Biochemist: The target is a DUF985 domain-containing protein from Desulfovibrio.

Its sequence is: MPLAALHATKILMNPEELIAHFTLAPHPEGGFYRRTYCSSGTIPQAALPSGFAGPRPFGTAILFLLREGDYSRLHRIRQDEIWHFYLGGPLRLALLGPDGAAREVMLGQNPLDGQHLQYAVPAGFWFGATPCPGSGFSLAGCTVSPGFDFADLKLGRRKELLTAFPAAAACIREFCPAKDSETDR

The starting minibinder is: LSADLQWQMEGQHKVLQDFIDDIKKDIAKAKANGDSDDDLDDLKANLADLEAAYRKLADFYAWVQQQQ

All structures and outcomes here are computed, and no experiment supports these estimates of interface quality.

The first step makes D4→S and Q12→I in the binder's first helix. How does it fare?

Structural biologist: It scores below the start, which remains the running best. Neither design can be placed reliably on the target, so there are no contacts to explain the loss.

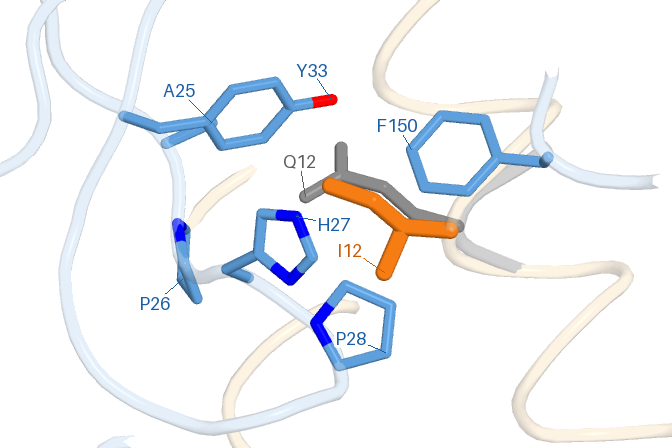
Binder mutation Q12→I, with the old side chain in gray, the new one in orange, and target residues including P26, P28, Y33 and F150 in blue. Throughout, dashed lines are the polar contacts of just the one model drawn; the description keeps to bonds found in a majority of the models.

Biochemist: What about D4→Q and Q12→M at the same positions?

Structural biologist: That pair scores level with the start, which we keep. It removes a negative charge and makes position 12 hydrophobic, but how the binder sits remains uncertain.

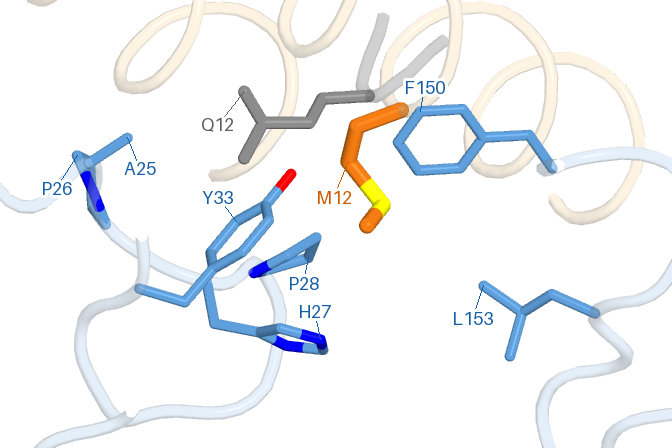
Binder mutation Q12→M with target P26, P28, Y33 and F150.

Biochemist: And L57→F, in the second helix?

Structural biologist: There is no predicted change, and the start stays. With either leucine or the larger aromatic ring, no dependable binding arrangement emerges.

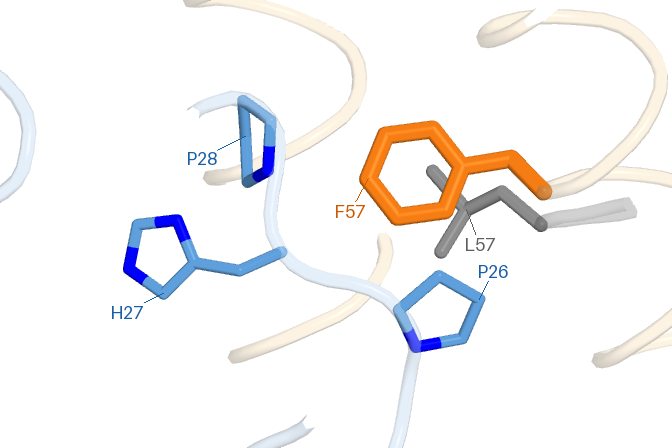
Binder mutation L57→F with target P26, H27 and P28.

Biochemist: What does L57→A do?

Structural biologist: It gives a large predicted gain and becomes the running best. The binder now has a well-defined placement, with its A57 just grazing target P26. A smaller side chain may help this version of the helices settle against the target, but such a faint contact doesn't explain the size of the gain.

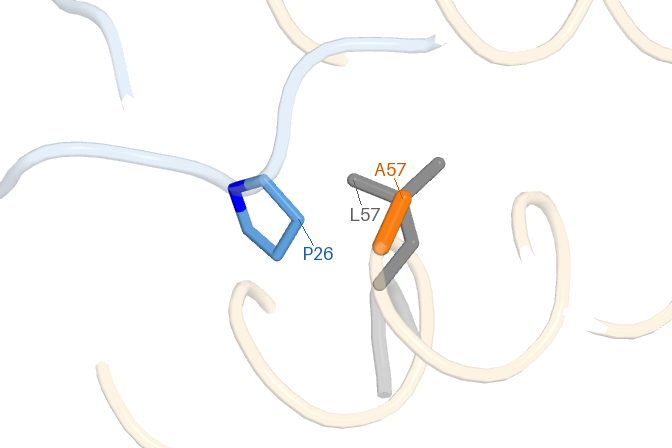
Binder mutation L57→A with target P26.

Biochemist: With A57 in place, how do Q12→T in the first helix and N46→E in the second compare?

Structural biologist: This design is expected to be a stronger binder, and both mutations carry forward. Binder N46 only brushes target R73 and R157, whereas E46 forms salt bridges with both and a hydrogen bond to the backbone of target R158. Binder T12 still rests against target P28, but gives up the glutamine's hydrogen bonds to target Y33 and the P26 backbone, and its packing with Y33 and F150.

Elsewhere, binder L5, W7 and Q8 gain contact with target T23, F148 and R34 respectively, while binder D39 loses target K159 and binder V64 loses T23. An acid among arginines is a plausible source of the gain, though this step doesn't separate the mutations.

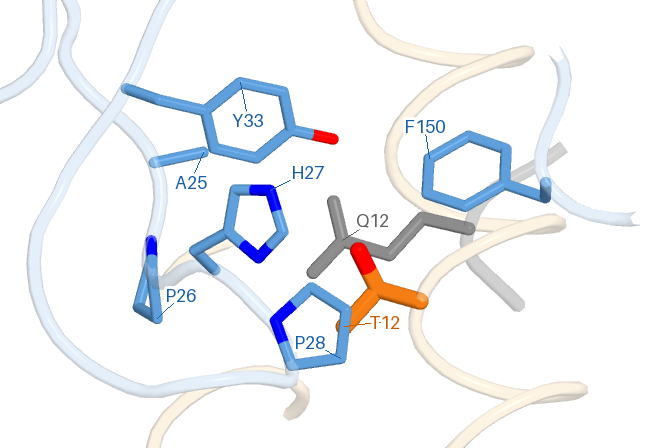
Binder mutation Q12→T with target P26, P28, Y33 and F150.

Biochemist: Next come F19→N in the first helix and L50→F in the second. What happens?

Structural biologist: The pair scores above the running best and replaces it. Binder F19 lies against target R73, L155, G156 and R157, while N19 only skims L155 and R157. Meanwhile, binder F50 packs against target R73 and L155, which the leucine hardly reaches, and binder E46 adds packing with target R157. In effect, the ring covering this patch moves to the other helix. It may fit better from there, but neither mutation can be credited alone.

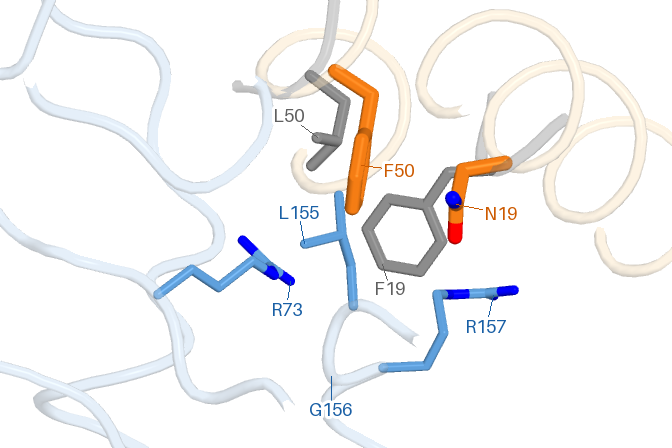
Binder mutations F19→N and L50→F with target R73, L155, G156 and R157.

Biochemist: How about L16→F in the first helix with A53→I in the second?

Structural biologist: That is a predicted loss. Binder F16 meets target P28 as the leucine does, and I53 lightly touches target H27 and P28, where alanine has no lasting contact. Binder T12 and A57 gain packing, but V15 loses target L153. The added bulk may shift the helices unfavorably.

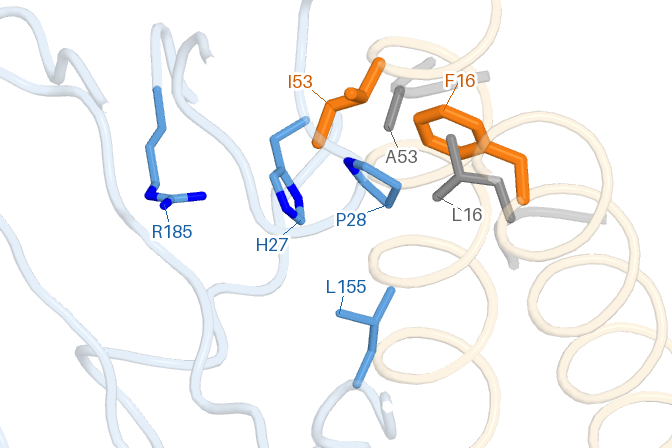
Binder mutations L16→F and A53→I with target H27, P28 and L155.

Biochemist: Suppose L16→F comes with Y61→R, in the second helix?

Structural biologist: The result is expected to be a weaker binder. Position 16 keeps target P28, but R61 loses the tyrosine's packing against target A25, and a new hydrogen bond from binder S2 to target R34 apparently doesn't compensate. Both designs containing F16 fall behind, though that mutation is never seen alone.

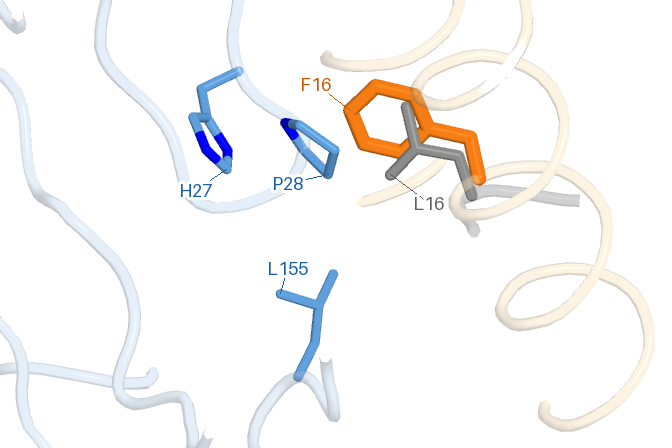
Binder mutation L16→F with target H27, P28 and L155.

Biochemist: What about F60→Y by itself, in the second helix?

Structural biologist: It scores about the same, so F60 stays. The phenylalanine lies along target T23, L24, A25 and P26, while tyrosine keeps only A25 and P26. That suggests either ring covers the part that matters most.

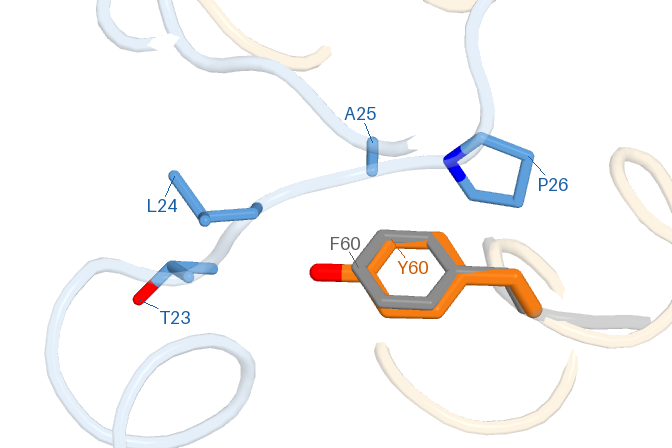
Binder mutation F60→Y with target T23, L24, A25 and P26.

Biochemist: And E46→D together with A57→L?

Structural biologist: No gain or loss is predicted, and neither is kept. Binder D46 retains the salt bridge to target R73 and the backbone hydrogen bond to R158, but loses the bridge to R157. Binder L57 grazes target P26 as alanine does, and other contacts come and go. Leucine is thus tolerated here, so the earlier benefit of alanine seems to depend on the surrounding sequence.

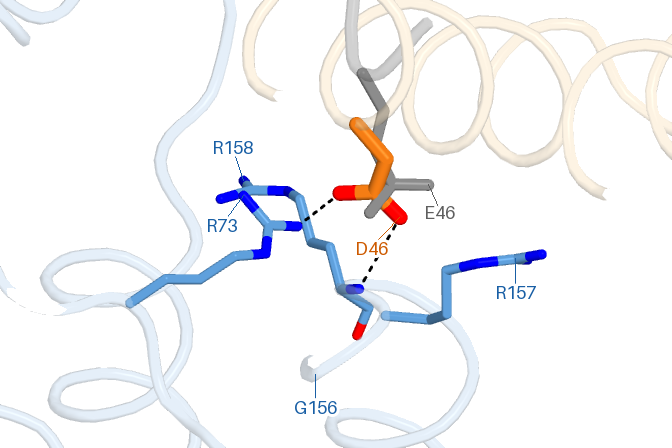
Binder mutation E46→D with target R73, R157 and R158.

Biochemist: What comes of Q8→M in the first helix and D49→N in the second?

Structural biologist: They tie with the running best, which stands. Binder M8 still lies against target Y33 and R34, without the glutamine's hydrogen bonds to the Y33 and R35 backbone. Binder N49 trades a salt bridge with target R73 for a hydrogen bond to the backbone of target P177. New contacts, including a salt bridge from binder D39 to target K159, may offset what is lost.

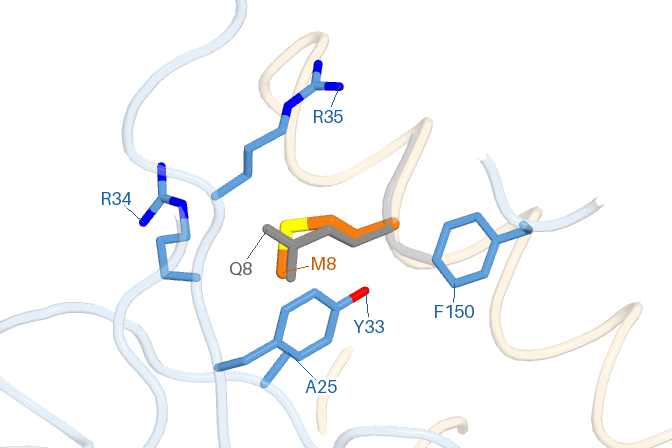
Binder mutation Q8→M with target Y33, R34 and R35.

Biochemist: How do D26→L in the first helix and K56→N in the second do?

Structural biologist: The prediction hardly moves, so they are left behind. Binder L26 loses the salt bridge to target R157, as does E46, but binder D22 forms one instead. Binder N56 gives up the lysine's packing against target P26 and F32, while removing a positive charge near target R67. These effects plausibly cancel.

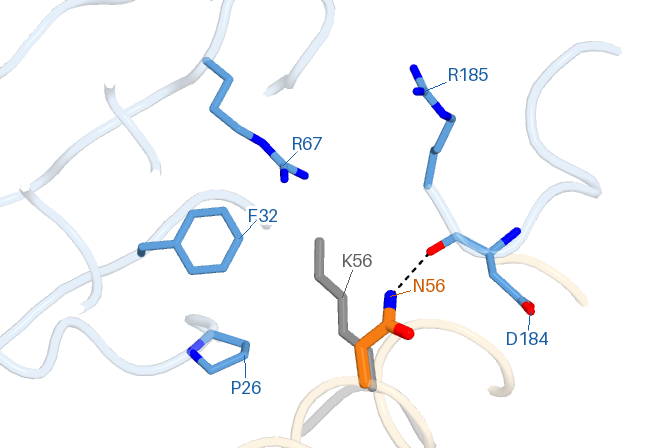
Binder mutation K56→N with target P26, F32 and R67.

Biochemist: What is the effect of E46→I alone?

Structural biologist: It scores below the running best. Isoleucine makes no steady contact, so the salt bridges to target R73 and R157 and the backbone hydrogen bond to R158 disappear. Binder I23 also loses target R157, and binder F50 loses target R73. Since aspartate is tolerated, this points to a preference for an acid here.

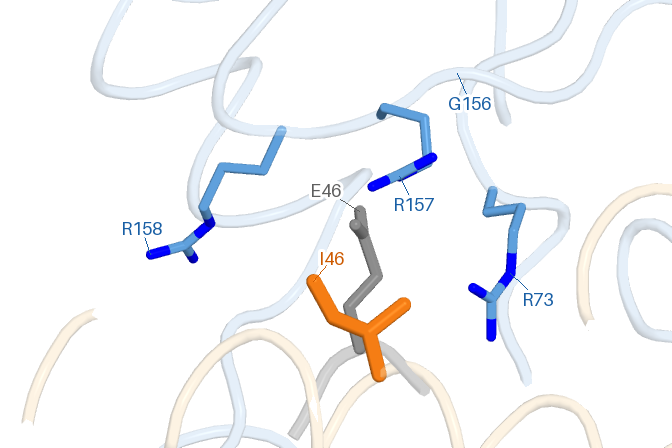
Binder mutation E46→I with target R73, R157 and R158.

Biochemist: And F50→Q with F60→L?

Structural biologist: Together they bring a predicted loss. Binder Q50 keeps target R73 but loses L155. Binder L60 touches target P26 and F32, leaving T23, L24 and A25, while binder K56 loses its packing with P26 and F32. Broad rings probably cover these surfaces better, though the cost can't be assigned to either position.

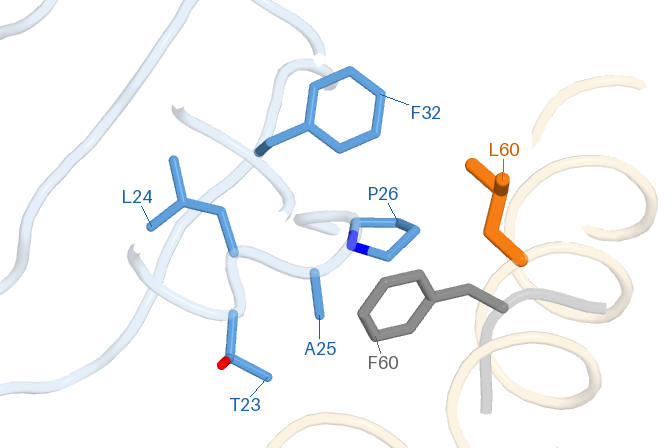
Binder mutation F60→L with target T23, A25, P26 and F32.

Biochemist: In the first helix, what about W7→M and D22→E?

Structural biologist: They score on a par with the running best and aren't adopted. Binder M7 keeps target R35 but loses the tryptophan's contacts with F148 and F150. Binder E22 forms a salt bridge with target R157, which the shorter aspartate only brushes, perhaps balancing the lost aromatic packing.

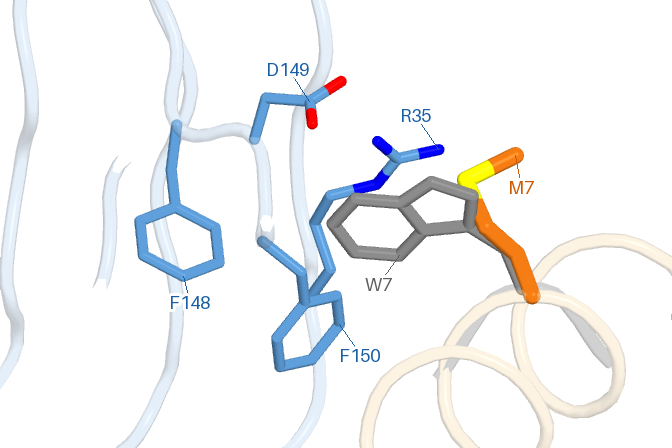
Binder mutation W7→M with target R35, F148 and F150.

Biochemist: How does Q8→E fare with A48→D, in the second helix?

Structural biologist: Predicted binding is essentially unchanged, as is the running best. Binder E8 keeps its packing with target Y33 and the hydrogen bond to the R35 backbone, but loses the Y33 backbone bond and the R34 contact. Binder position 48 has no lasting target contact with either side chain.

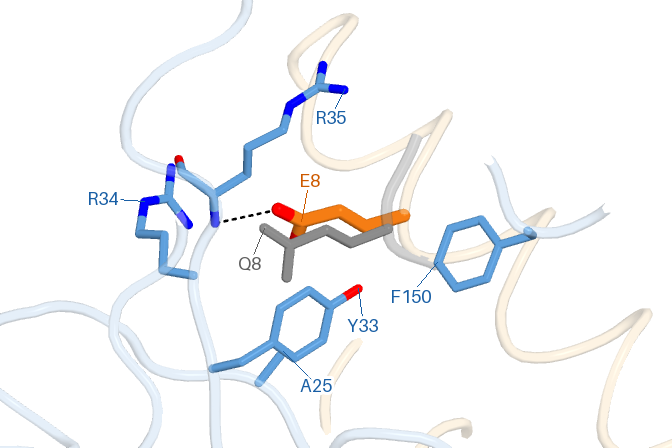
Binder mutation Q8→E with target Y33, R34 and R35.

Biochemist: What happens with G11→I, in the first helix, and E46→K?

Structural biologist: That design is expected to be a far weaker binder, and it can no longer be placed reliably. Lysine would put a positive charge beside target R73 and R157, and isoleucine adds bulk where binder G11 just grazes target F150. Repulsion, crowding or both could be responsible.

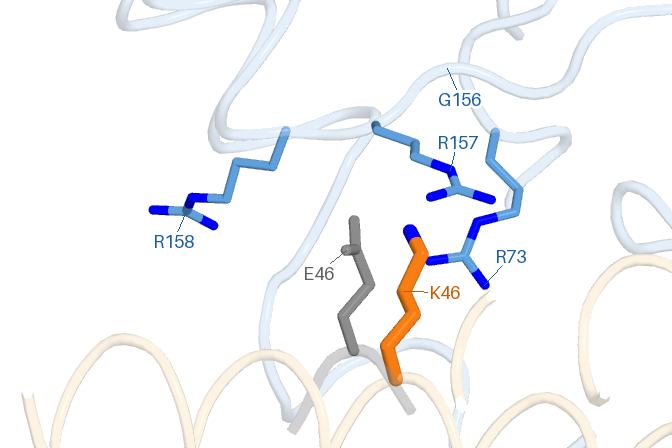
Binder mutation E46→K with target R73, R157 and R158.

Biochemist: And G11→F with V15→W, both in the first helix?

Structural biologist: They score far below the running best. Binder F11 packs against target F150, and W15 keeps the valine's contacts with target P28, F150, L153 and L155, adding a hydrogen bond to the F150 backbone. Yet binder E46 loses its salt bridge to target R73, and binder Q8 and I23 lose packing with target R34 and R157 respectively. The large rings may prop the binder away from those sites.

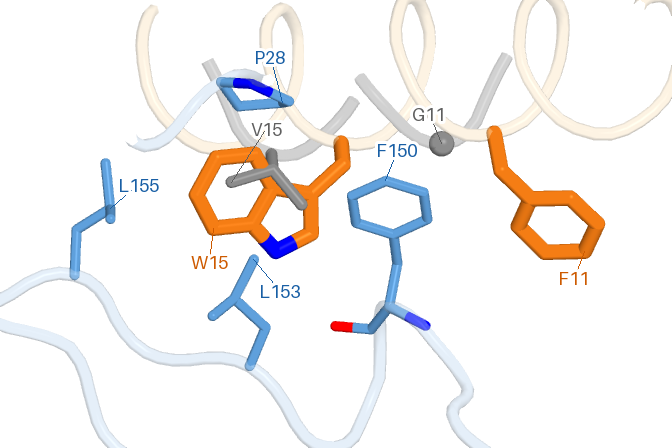
Binder mutations V15→W and G11→F with target P28, F150, L153 and L155.

Biochemist: Which design ranks highest overall?

Structural biologist: The one carrying Q12→T, F19→N, N46→E, L50→F and L57→A, which is expected to be a far stronger binder than the start.

Its sequence is: LSADLQWQMEGTHKVLQDNIDDIKKDIAKAKANGDSDDDLDDLKAELADFEAAYRKAADFYAWVQQQQ

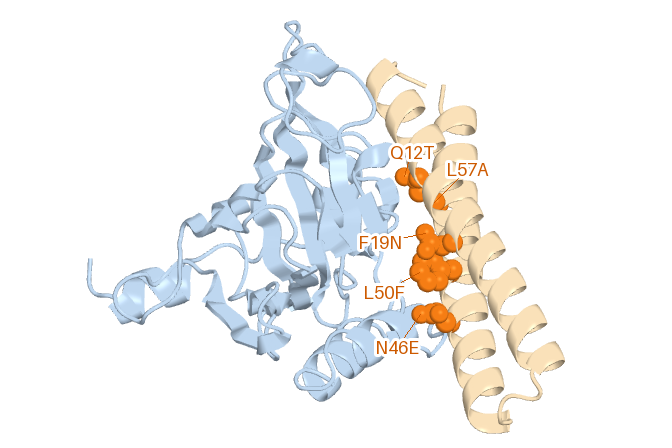
The whole final complex, with the target in pale blue, the binder in pale orange and side chains that differ from the start as orange spheres.

Biochemist: What does this target want from a binder?

Structural biologist: The predictions favor an acid at binder position 46, facing target R73 and R157, with binder D26 and D49 adding salt bridges that seem more replaceable. They favor aromatic rings at binder position 50, against target R73 and L155, and at 60, along target T23 to P26, with binder Y61 beside it.

On the first helix, modestly sized T12, V15 and L16 gather around target P28. Binder W7 meets target R35, F148 and F150, and binder Q8 bonds to the backbone of the target's Y33 to R35 strand, though both positions tolerate substitutes in the pairs tried. Alanine at binder position 57 helps greatly in the starting sequence but appears dispensable later.

The predictions argue against a hydrophobic residue at 46 and, from paired mutations only, against a positive charge there, removing the rings at 50, 60 and 61, or adding bulk at 11, 15, 16 and 53. A larger side chain can add local contacts while the design as a whole scores lower.